Fitting a nanobody to an acidic protein surface

How does a binder grip a surface whose side chains are largely content in water? This site combines aspartates and glutamates with arginines, tyrosines and a few hydrophobic residues, mostly on strands and a loop. Any polar group that a binder covers gives up water and needs a partner in return.

The target is a dinitrogenase iron-molybdenum cofactor biosynthesis domain-containing protein from Paenibacillus: MAYKLAVGSSDGEVVDQHFGRSERFYIYEVEDTGTWSLLEVRDNVTNREEGEHHGGELARTIDLLQDCSRVLVMQIGQGAQQSLKSLGITVYSSRGTVEDALGKLIAFESKRRNRSFLDRSQAE

The starting binder is a nanobody of 113 residues: DVQLVESGGGLVQPGGSLRLSCAASESIISGNPMAWYRQGPGEQRELVAVILIRGRIDYADSVKGRFTISRDNAKNMVYLLMSNLRPEDTAVYYCNRSSNPPWGQGTQVTVSS

Predicted complex (target, then binder):
Amino acid sequence: MAYKLAVGSSDGEVVDQHFGRSERFYIYEVEDTGTWSLLEVRDNVTNREEGEHHGGELARTIDLLQDCSRVLVMQIGQGAQQSLKSLGITVYSSRGTVEDALGKLIAFESKRRNRSFLDRSQAE
Amino acid sequence: DVQLVESGGGLVQPGGSLRLSCAASESIISGNPMAWYRQGPGEQRELVAVILIRGRIDYADSVKGRFTISRDNAKNMVYLLMSNLRPEDTAVYYCNRSSNPPWGQGTQVTVSS
């Protein structure tokens, strides 16, 4: 099944954003085959200044990404990470290029699927 | 307020070419990803081509090898050169720095068979 992954990036090429201060997210669709394509570029218009309304900004950012099952950012605070996990959204942290980080994420996720398939095959 | 104005659409025969232009009212092209989208009759708007801030380009599979996105930061313009046009390329074409509203009026491209 295809899934949506949100990447916090200032330029779309480097994973360089803190989750709570990200001005822009790049939304990728990742196929079961491990290929990916950019679907959307979502602006997070609430982040011009550091949060006087910290809880409100976090909630709006999470709402912006509720259709995504994964989030990839450079850094994320414990509160935000816990909020995303409670919604079933898996969080990945990385530094480096978006291409490299996506490749590693997809390879990691693919290995998890292969282990589950092998386990089921052996049990049967 | 930044406005994006699309132009260059028209009626062409299959196999023809068009060059679309996107003019920004402010100097925003160099600081943002810029993309072309299209919406055919009864369809959802889809991303066609994107040029990222540092110049990396991606295309939808349906237009690879036929369409070319480019930009001119000094003129505050984004372009889409469309070649070897097909009837299925018929749509209203939009440019935008994101997938968020607001959207311009777009420019109609009609490829008649």
């Amino acid at each position: 099944m295809a899934y949506k992954l949100a990447v916090g990036s200032s330029d779309g090429e480097v994973v360089d954003q803190h989750f709570g201060r990200s001005e822009r997210f790049y939304i990728y669709e990742v196929e079961d085959t491990g290929t990916w394509s950019l679907l959307e570029v979502r602006d997070n218009v609430t982040n011009r200044e550091e949060g006087e309304h910290h809880g409100g900004e976090l909630a709006r950012t999470i709402d912006l990404l509720q259709d995504c099952s994964r989030v990839l950012v450079m850094q994320i605070g414990q509160g935000a990470q816990q909020s995303l996990k409670s919604l079933g959204i898996t969080v990945y942290s990385s530094r480096g290029t978006v291409e490299d980080a996506l490749g590693k994420l997809i390879a990691f996720e693919s290995k998890r699927r292969n282990r589950s398939f092998l386990d089921r095959s052996q049990a049967e | 307020d930044v406005q994006l104005v699309e132009s260059g659409g028209g009626l062409v025969q299959p196999g023809g070419s068009l060059r679309l232009s996107c003019a920004a009212s402010e100097s925003i092209i160099s600081g943002n990803p810029m993309a072309w989208y299209r919406q055919g009759p009864g369809e959802q708007r889809e991303l066609v081509a994107v040029i990222l801030i540092r110049g990396r380009i991606d295309y939808a599979d349906s237009v690879k090898g036929r369409f070319t996105i480019s930009r001119d930061n000094a003129k505050n313009m984004v372009y889409l050169l469309m070649s070897n046009l097909r009837p299925e390329d018929t749509a209203v074409y939009y440019c935008n720095r994101s997938s968020n509203p607001p959207w311009g009026q777009g420019t109609q491209v009609t490829v008649s068979s």

All structures and binding outcomes here are computed, not measured. Numbering runs sequentially along each chain and follows no antibody scheme.

Of the nanobody's binding loops, CDR1 starts against target Arg24 and Tyr26. CDR2 meets the target's loop at Asp11 to Glu13, along with its Leu38 and Glu99, while CDR3 follows the target strand from Glu40 to Asp43.

1. Binder Arg56, in CDR2, forms a salt bridge with target Glu99. Is mutating arginine 56 to tyrosine predicted to hold the target more firmly than the starting design does? No, far less firmly. The model finds no reliable placement for this variant, probably because a neutral ring cannot replace a positive charge facing an acidic patch.

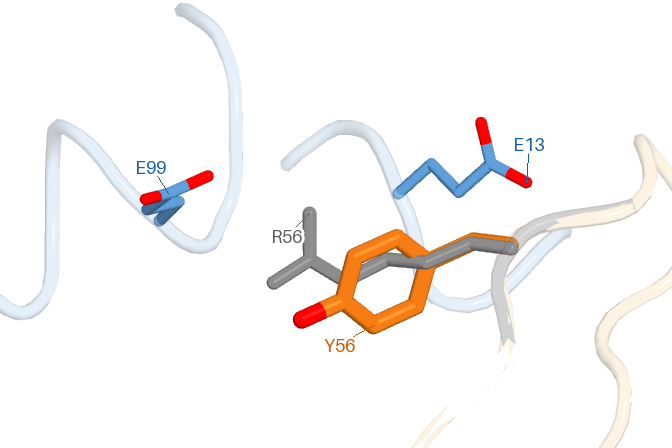
Arginine 56 to tyrosine near target Glu13 and Glu99, with the old side chain gray, the new one orange and target residues blue. The close-ups each come from a single predicted structure, whose polar contacts are dashed; the discussion ignores those that don't recur across predictions.

2. Binder Asn32, in CDR1, hydrogen-bonds to target Arg24. What is the verdict on asparagine 32 to arginine? Unfavorable: predicted binding is much weaker, and the docking becomes uncertain. Bringing two positive side chains together may cost more than this particular sequence can offset.

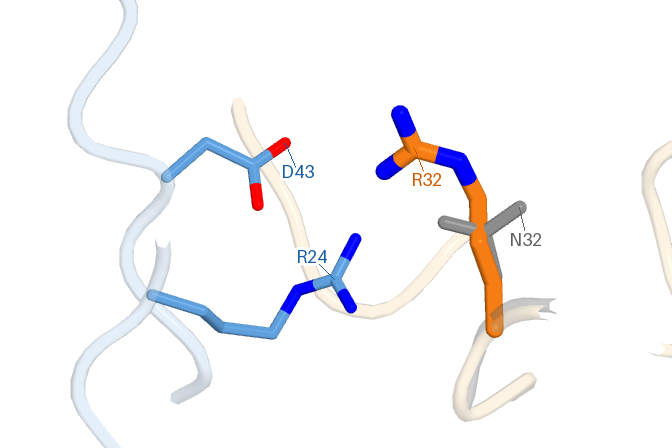
Asparagine 32 to arginine, overlaid on the earlier pose beside target Arg24 and Asp43.

3. Binder Leu52 rests on target Gly12, Arg56 pairs with target Glu99, and Ser99 and Asn100 bond to the target backbone at Val41 and Asp43. Does combining leucine 52 to proline, arginine 56 to histidine, serine 99 to threonine and asparagine 100 to aspartate sacrifice binding strength? Yes, the predicted loss is large. No dependable complex emerges. The shift toward negative charge may suit this acidic site poorly, though no single mutation can be blamed.

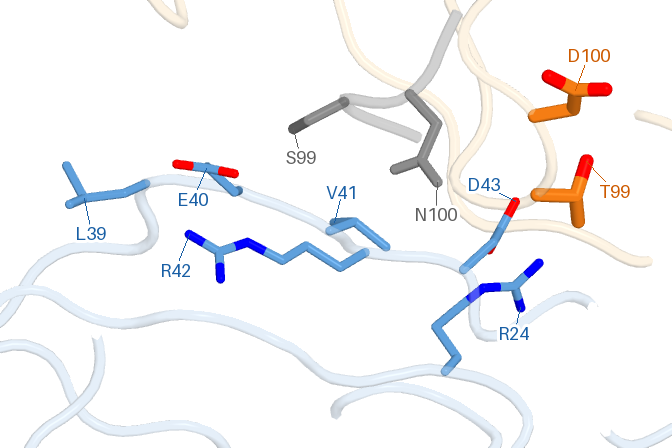
Serine 99 to threonine and asparagine 100 to aspartate, overlaid on the earlier pose along target Leu39 to Asp43.

4. Binder Arg54, in CDR2, lies against target Glu13. Does arginine 54 to tyrosine strengthen binding? No, modelled binding gets far weaker. The nanobody has no clear position on the target, which suggests that a positive charge beside the acidic loop matters even without a salt bridge.

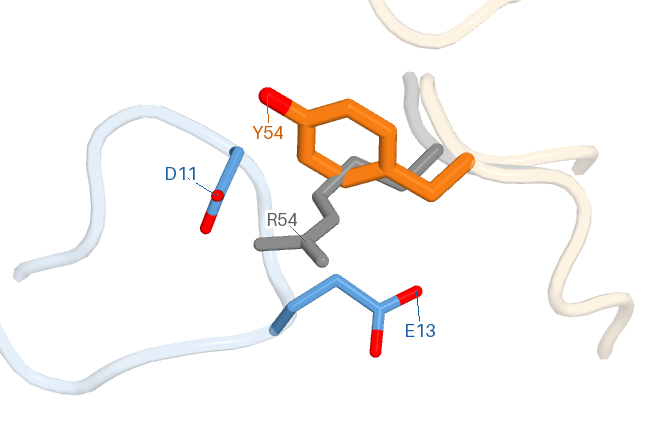
Arginine 54 to tyrosine, with target Asp11 and Glu13.

5. Binder Ile53 contacts target Asp11, Arg97 grazes target Val41 and Asp43, and Asn100 bonds to that aspartate's backbone. In what direction would isoleucine 53 to valine, arginine 97 to glutamate and asparagine 100 to tyrosine move binding? Steeply downward, by prediction. No trustworthy arrangement remains. Repulsion from target Asp43 and crowding by the tyrosine are both possible causes.

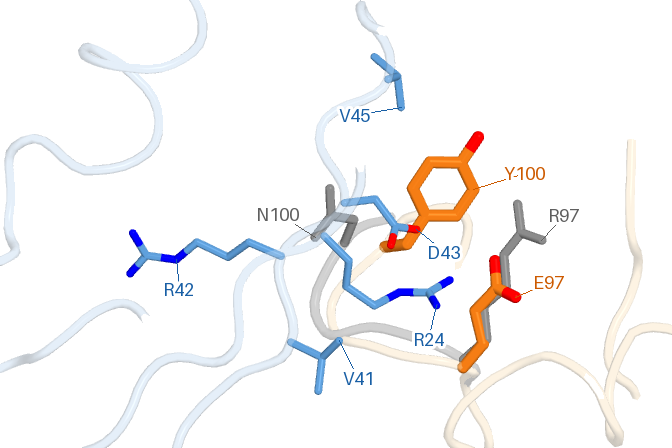
Asparagine 100 to tyrosine and arginine 97 to glutamate, overlaid on the earlier pose near target Arg24 and Val41 to Asp43.

6. Binder Ile53 touches target Asp11, while Ser99 lies against target Glu40 and bonds to the Val41 backbone. Do isoleucine 53 to proline and serine 99 to threonine push affinity up or down? Up, in the model, making this the best design so far. Both positions keep their contacts, Thr99 adds a hydrogen bond to target Glu40, and binder Leu52 reaches target Tyr26. Proline may steady CDR2, and branched threonine may favor a strand-like CDR3, but their shares cannot be separated.

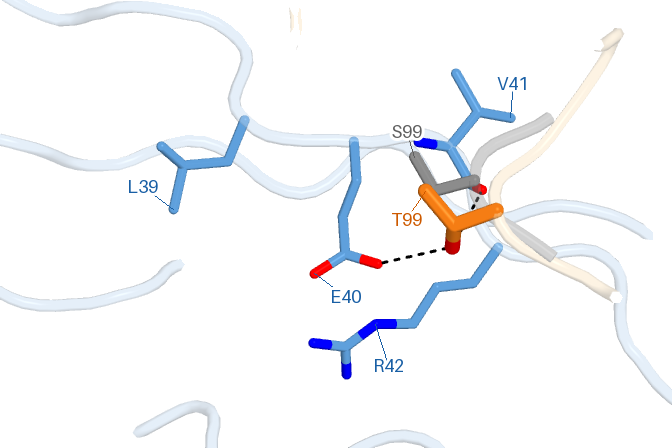
Serine 99 to threonine, beside target Leu39 to Arg42.

7. In this new design, binder Asn100 nestles against target Asp43 and bonds to its backbone. Does asparagine 100 to histidine leave the target more firmly bound? No, the predicted hold is looser. Histidine only brushes Asp43, probably because its ring cannot reproduce the amide's hydrogen-bonding geometry.

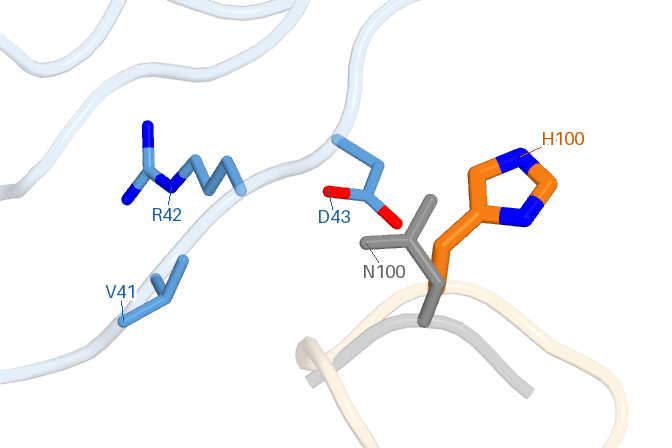
Asparagine 100 to histidine, with target Val41, Arg42 and Asp43.

8. Binder Gly31 skims target Arg24, Arg56 meets target Glu13 and Glu99, and Ser98 and Thr99 bond along the target strand. What is the verdict on glycine 31 to aspartate, arginine 56 to aspartate, serine 98 to threonine and threonine 99 to isoleucine? Strongly unfavorable for computed binding. The variant lacks a convincing docked position. Charge reversal at 56 is a plausible cause, although extra bulk in CDR3 could contribute.

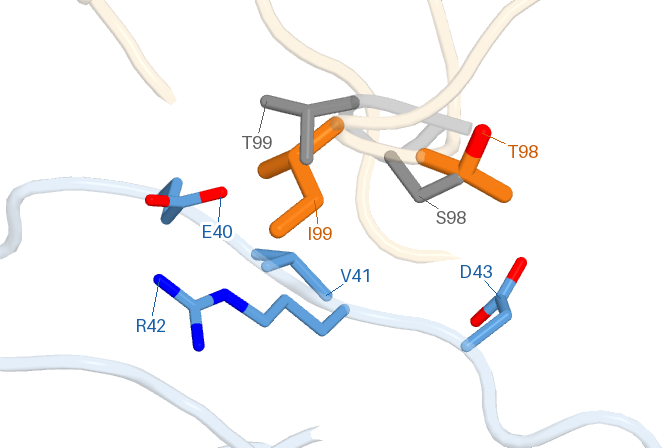
Threonine 99 to isoleucine and serine 98 to threonine, overlaid on the earlier pose along target Glu40 to Asp43.

9. Binder Asn32 still hydrogen-bonds to target Arg24. Does asparagine 32 to tyrosine sacrifice binding strength? Yes, predicted strength falls. The tyrosine lies against Arg24 without the hydrogen bond, and binder Arg97 no longer sits close to that like charge. With changes pointing both ways, the contacts do not clearly explain the loss.

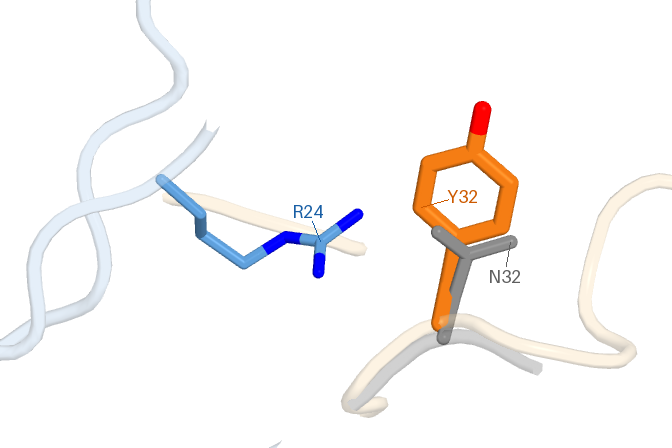
Asparagine 32 to tyrosine, beside target Arg24.

10. Binder Arg56 leans on target Glu13 and forms its salt bridge with target Glu99. Does arginine 56 to glutamate strengthen binding? No, binding is expected to be far weaker. The bridge disappears and the new carboxylate sits near Glu13, so attraction has probably turned into repulsion.

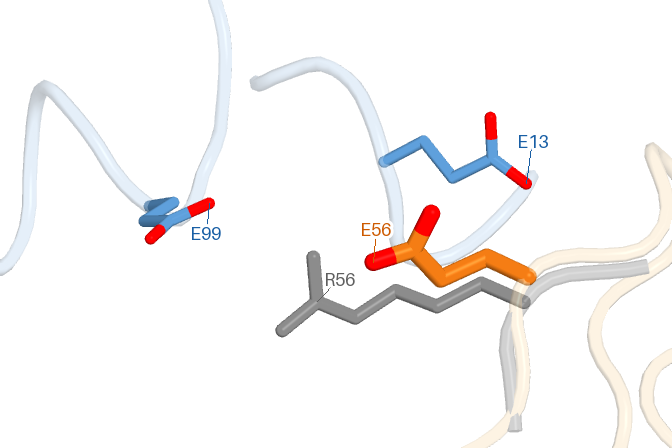
Arginine 56 to glutamate, with target Glu13 and Glu99.

11. Binder Val50 contacts target Leu38, and Ser98 fits against target Val41 while bonding to target Asp43. Which way would valine 50 to aspartate and serine 98 to histidine move binding? Far downward, according to the prediction, with no credible complex to inspect. A charge against leucine and a ring in serine's small space could each be costly.

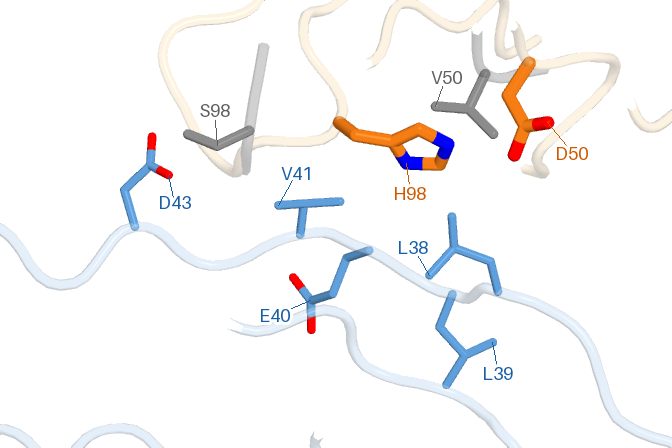
Serine 98 to histidine and valine 50 to aspartate, near target Leu38 to Val41 and Asp43.

12. Binder Thr99 hydrogen-bonds to target Glu40 and to the backbone of target Val41. Does threonine 99 to valine push affinity up or down? Predicted affinity goes up, and this becomes the best design so far. Valine loses the hydroxyl's bonds but keeps the Glu40 packing and the backbone pairing with Val41. Binder Tyr37, in the framework, now touches Glu40 and bonds to the Val41 backbone. Shape and backbone pairing therefore seem to matter more at 99 than a hydroxyl.

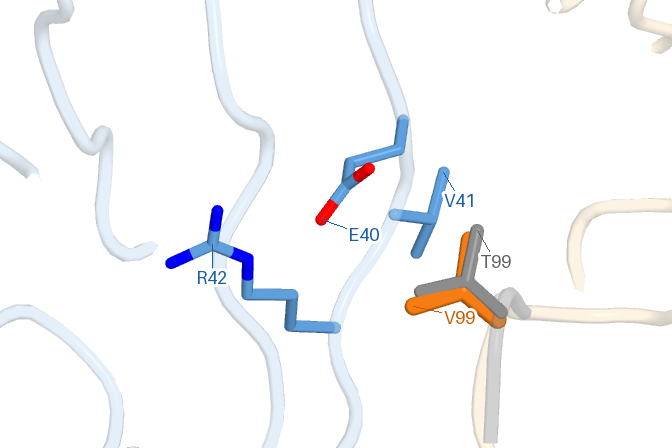
Threonine 99 to valine, with target Glu40, Val41 and Arg42.

13. Binder Asn32 bonds to target Arg24, whereas binder Asp58 and Pro101 have no lasting contact with the target. Do asparagine 32 to isoleucine, aspartate 58 to lysine and proline 101 to serine give a firmer hold? Yes, the modelled hold is firmer, and all three are carried forward. Lys58 hydrogen-bonds to target Tyr28, Ser101 bonds to target Asp43, and binder Arg54 settles against target Asp11, while Ile32 hardly reaches Arg24. The new bonds and more positive charge may together outweigh the lost bond.

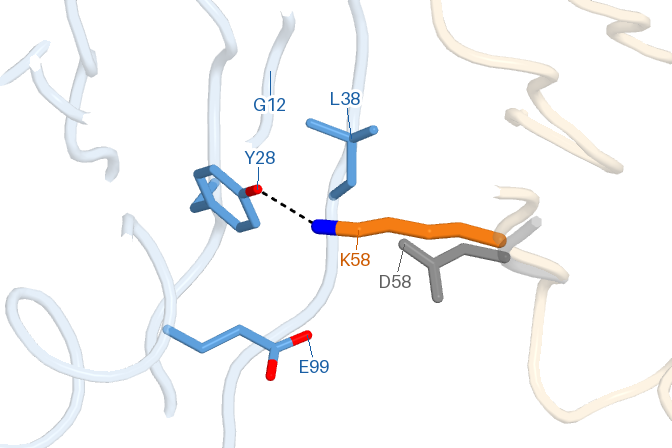
Aspartate 58 to lysine, among target Gly12, Tyr28, Leu38 and Glu99.

14. Binder Ile32 grazes target Arg24, Arg56 pairs with target Glu99, Val99 follows target Glu40 and Val41, and Ser101 bonds to target Asp43. What is the verdict on isoleucine 32 to asparagine, arginine 56 to lysine, valine 99 to serine and serine 101 to alanine? Indifferent: predicted binding shows no real change, and the variant is not kept. Asn32 and Ser99 restore hydrogen bonds and Lys56 retains the salt bridge, but Ala101 loses the bond to Asp43. Gains and losses may cancel.

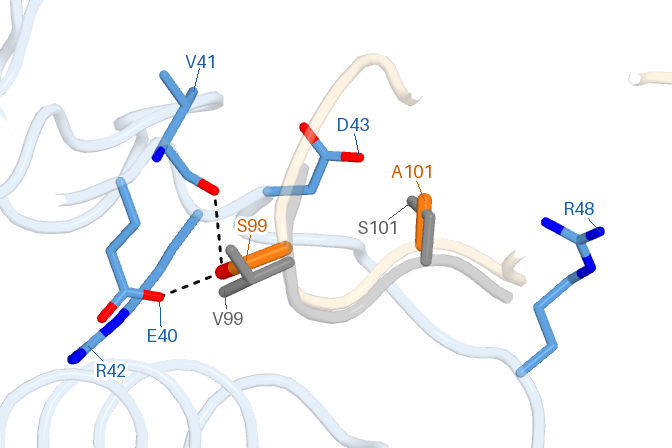
Valine 99 to serine and serine 101 to alanine, with target Glu40 to Asp43 and Arg48.

15. Binder Arg56 contacts target Glu13 and Glu99. Does arginine 56 to lysine, on its own, sacrifice binding strength? No, computed strength is roughly preserved, though the best design so far keeps arginine. Lysine stays against Glu13 without the bridge to Glu99, suggesting that positive charge here matters more than one particular pairing.

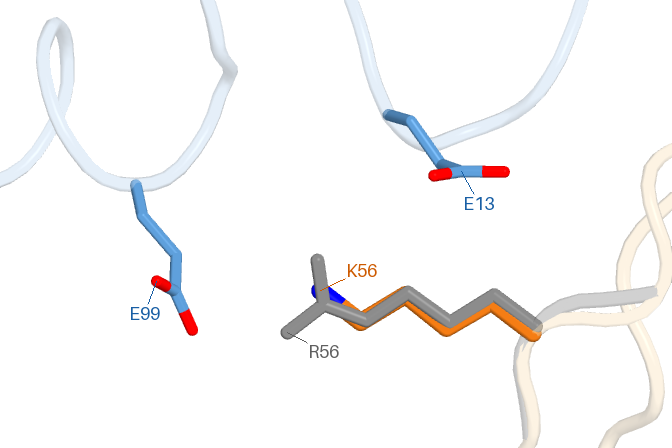
Arginine 56 to lysine, beside target Glu13 and Glu99.

16. Binder Ile28 has no persistent target contact, Ile32 and Val50 lightly touch target Arg24 and Leu38 respectively, and Val99 pairs with target Val41. Do isoleucine 28 to phenylalanine, isoleucine 32 to arginine, valine 50 to isoleucine and valine 99 to threonine strengthen binding? Yes, predicted binding strengthens, and all four are kept. Arg32 forms a salt bridge with target Asp43 despite lying near Arg24, Ile50 fits against Leu38, and Phe28 still makes no lasting contact. Thr99 regains its hydroxyl's bonds as binder Tyr37 loses its bond to Val41. No mutation can claim the credit alone, but the contrast with variant 2 suggests that arginine at 32 depends on its surroundings.

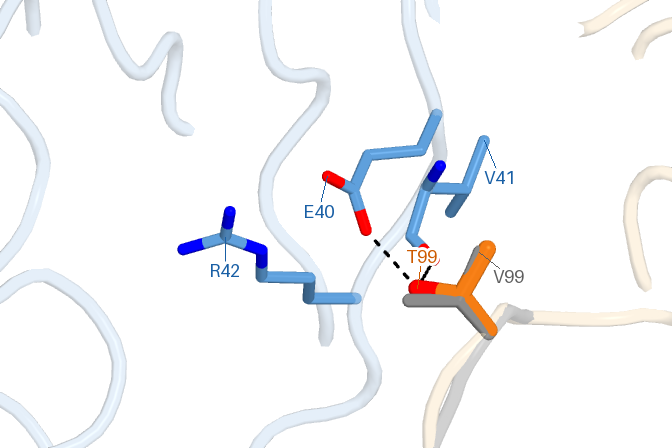
Valine 99 to threonine, with target Glu40, Val41 and Arg42.

17. Binder Leu52 covers target Gly12 and Tyr26. In what direction, if any, would leucine 52 to alanine move binding? Downward, in the prediction. Alanine merely brushes target Asp11, and binder Pro53 and Arg54 lose their packing against that residue. Leucine's bulk probably helps seat this stretch of CDR2.

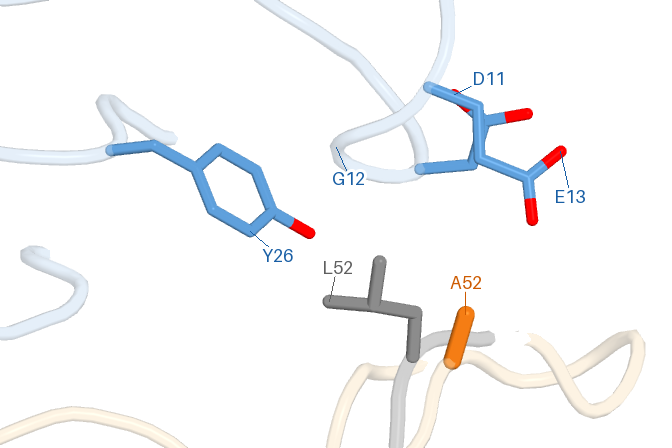
Leucine 52 to alanine, near target Asp11, Gly12, Glu13 and Tyr26.

18. Binder Pro53 rests on target Asp11, while Asn100 touches target Arg42 and bonds to the Asp43 backbone. Do proline 53 to methionine and asparagine 100 to alanine push affinity up or down? Modelled affinity drops sharply. Methionine keeps the Asp11 contact, but alanine scarcely reaches Asp43, and binder Ser98 shifts its hydrogen bonding to the target backbone. Losing the amide is a likely factor, as in variant 7, though a more flexible CDR2 may contribute.

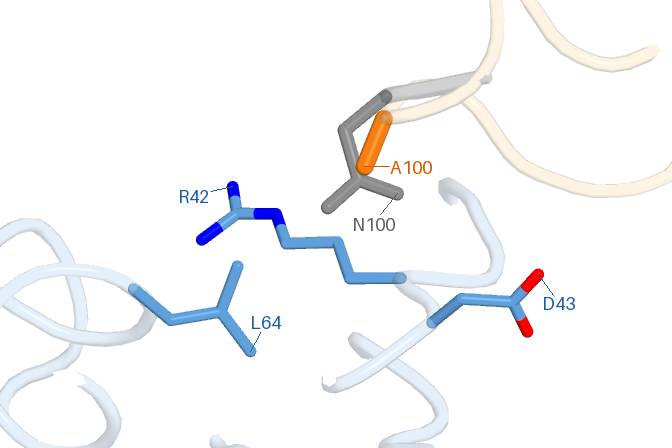
Asparagine 100 to alanine, with target Arg42, Asp43 and Leu64.

19. Binder Pro33 and Leu52 both contact target Tyr26, while binder Ser98 and Asn100 hold the target strand around Asp43. Do proline 33 to isoleucine, leucine 52 to asparagine, serine 98 to methionine and asparagine 100 to aspartate leave the target more firmly bound? No, far less firmly by prediction. The model cannot place the nanobody with confidence, perhaps because hydrophobic packing and hydrogen bonding are disturbed together.

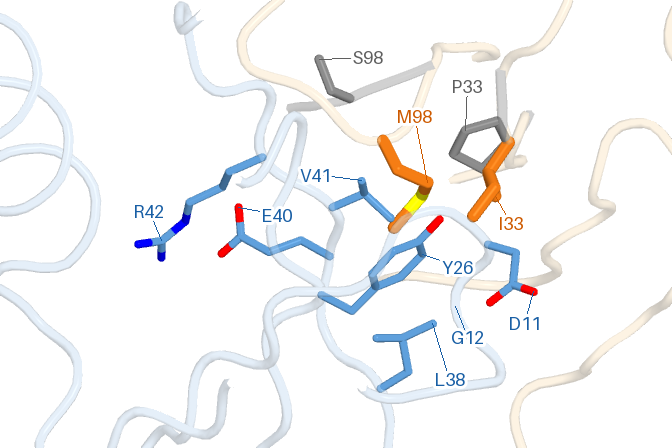
Serine 98 to methionine and proline 33 to isoleucine, overlaid on the earlier pose near target Tyr26 and Glu40 to Arg42.

The best design overall is variant 16, predicted to bind far better than the start and with a confidently modelled interface: DVQLVESGGGLVQPGGSLRLSCAASESFISGRPMAWYRQGPGEQRELVAIILPRGRIKYADSVKGRFTISRDNAKNMVYLLMSNLRPEDTAVYYCNRSTNSPWGQGTQVTVSS

It differs from the starting nanobody at Phe28, Arg32, Ile50, Pro53, Lys58, Thr99 and Ser101.

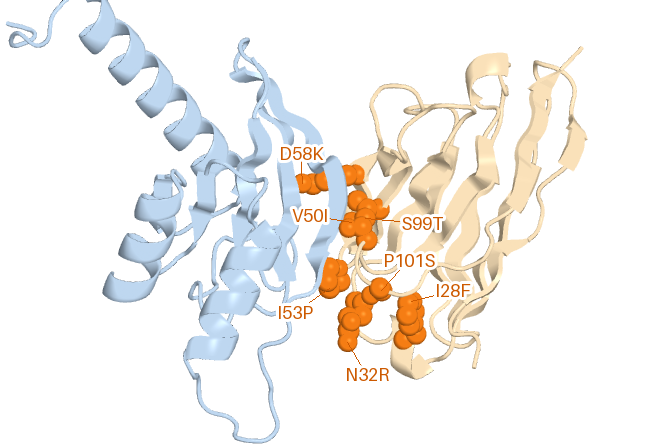
The final complex, with the target pale blue, the binder pale orange and side chains that differ from the start as orange spheres.

What does this target want from a binder? The predictions favor positive side chains facing its acids: arginine at binder position 54 by target Asp11, and arginine or lysine at 56 by target Glu13 and Glu99. In the final model, binder Arg32 and Arg97 also pair with target Asp43, and binder Lys58 bonds to target Tyr28.

Along the target strand, they favor a CDR3 that pairs backbone to backbone with target Val41 through a small branched residue at 99, valine or threonine. Compact polar side chains around it, binder Ser98, Asn100 and Ser101, bond to target Asp43. Hydrophobic packing completes the fit, with binder Pro33 and Leu52 on target Tyr26 and binder Leu47 and Ile50 on target Leu38, while proline at 53 may brace CDR2.

The predictions argue against a neutral ring at binder position 54 or 56, an acid at 56, trimming Leu52 and replacing Asn100. Position 32 calls for care, since tyrosine lowers predicted binding and arginine is tolerated only alongside other changes. Larger side chains at 98 also look risky, though that evidence comes only from combined mutations.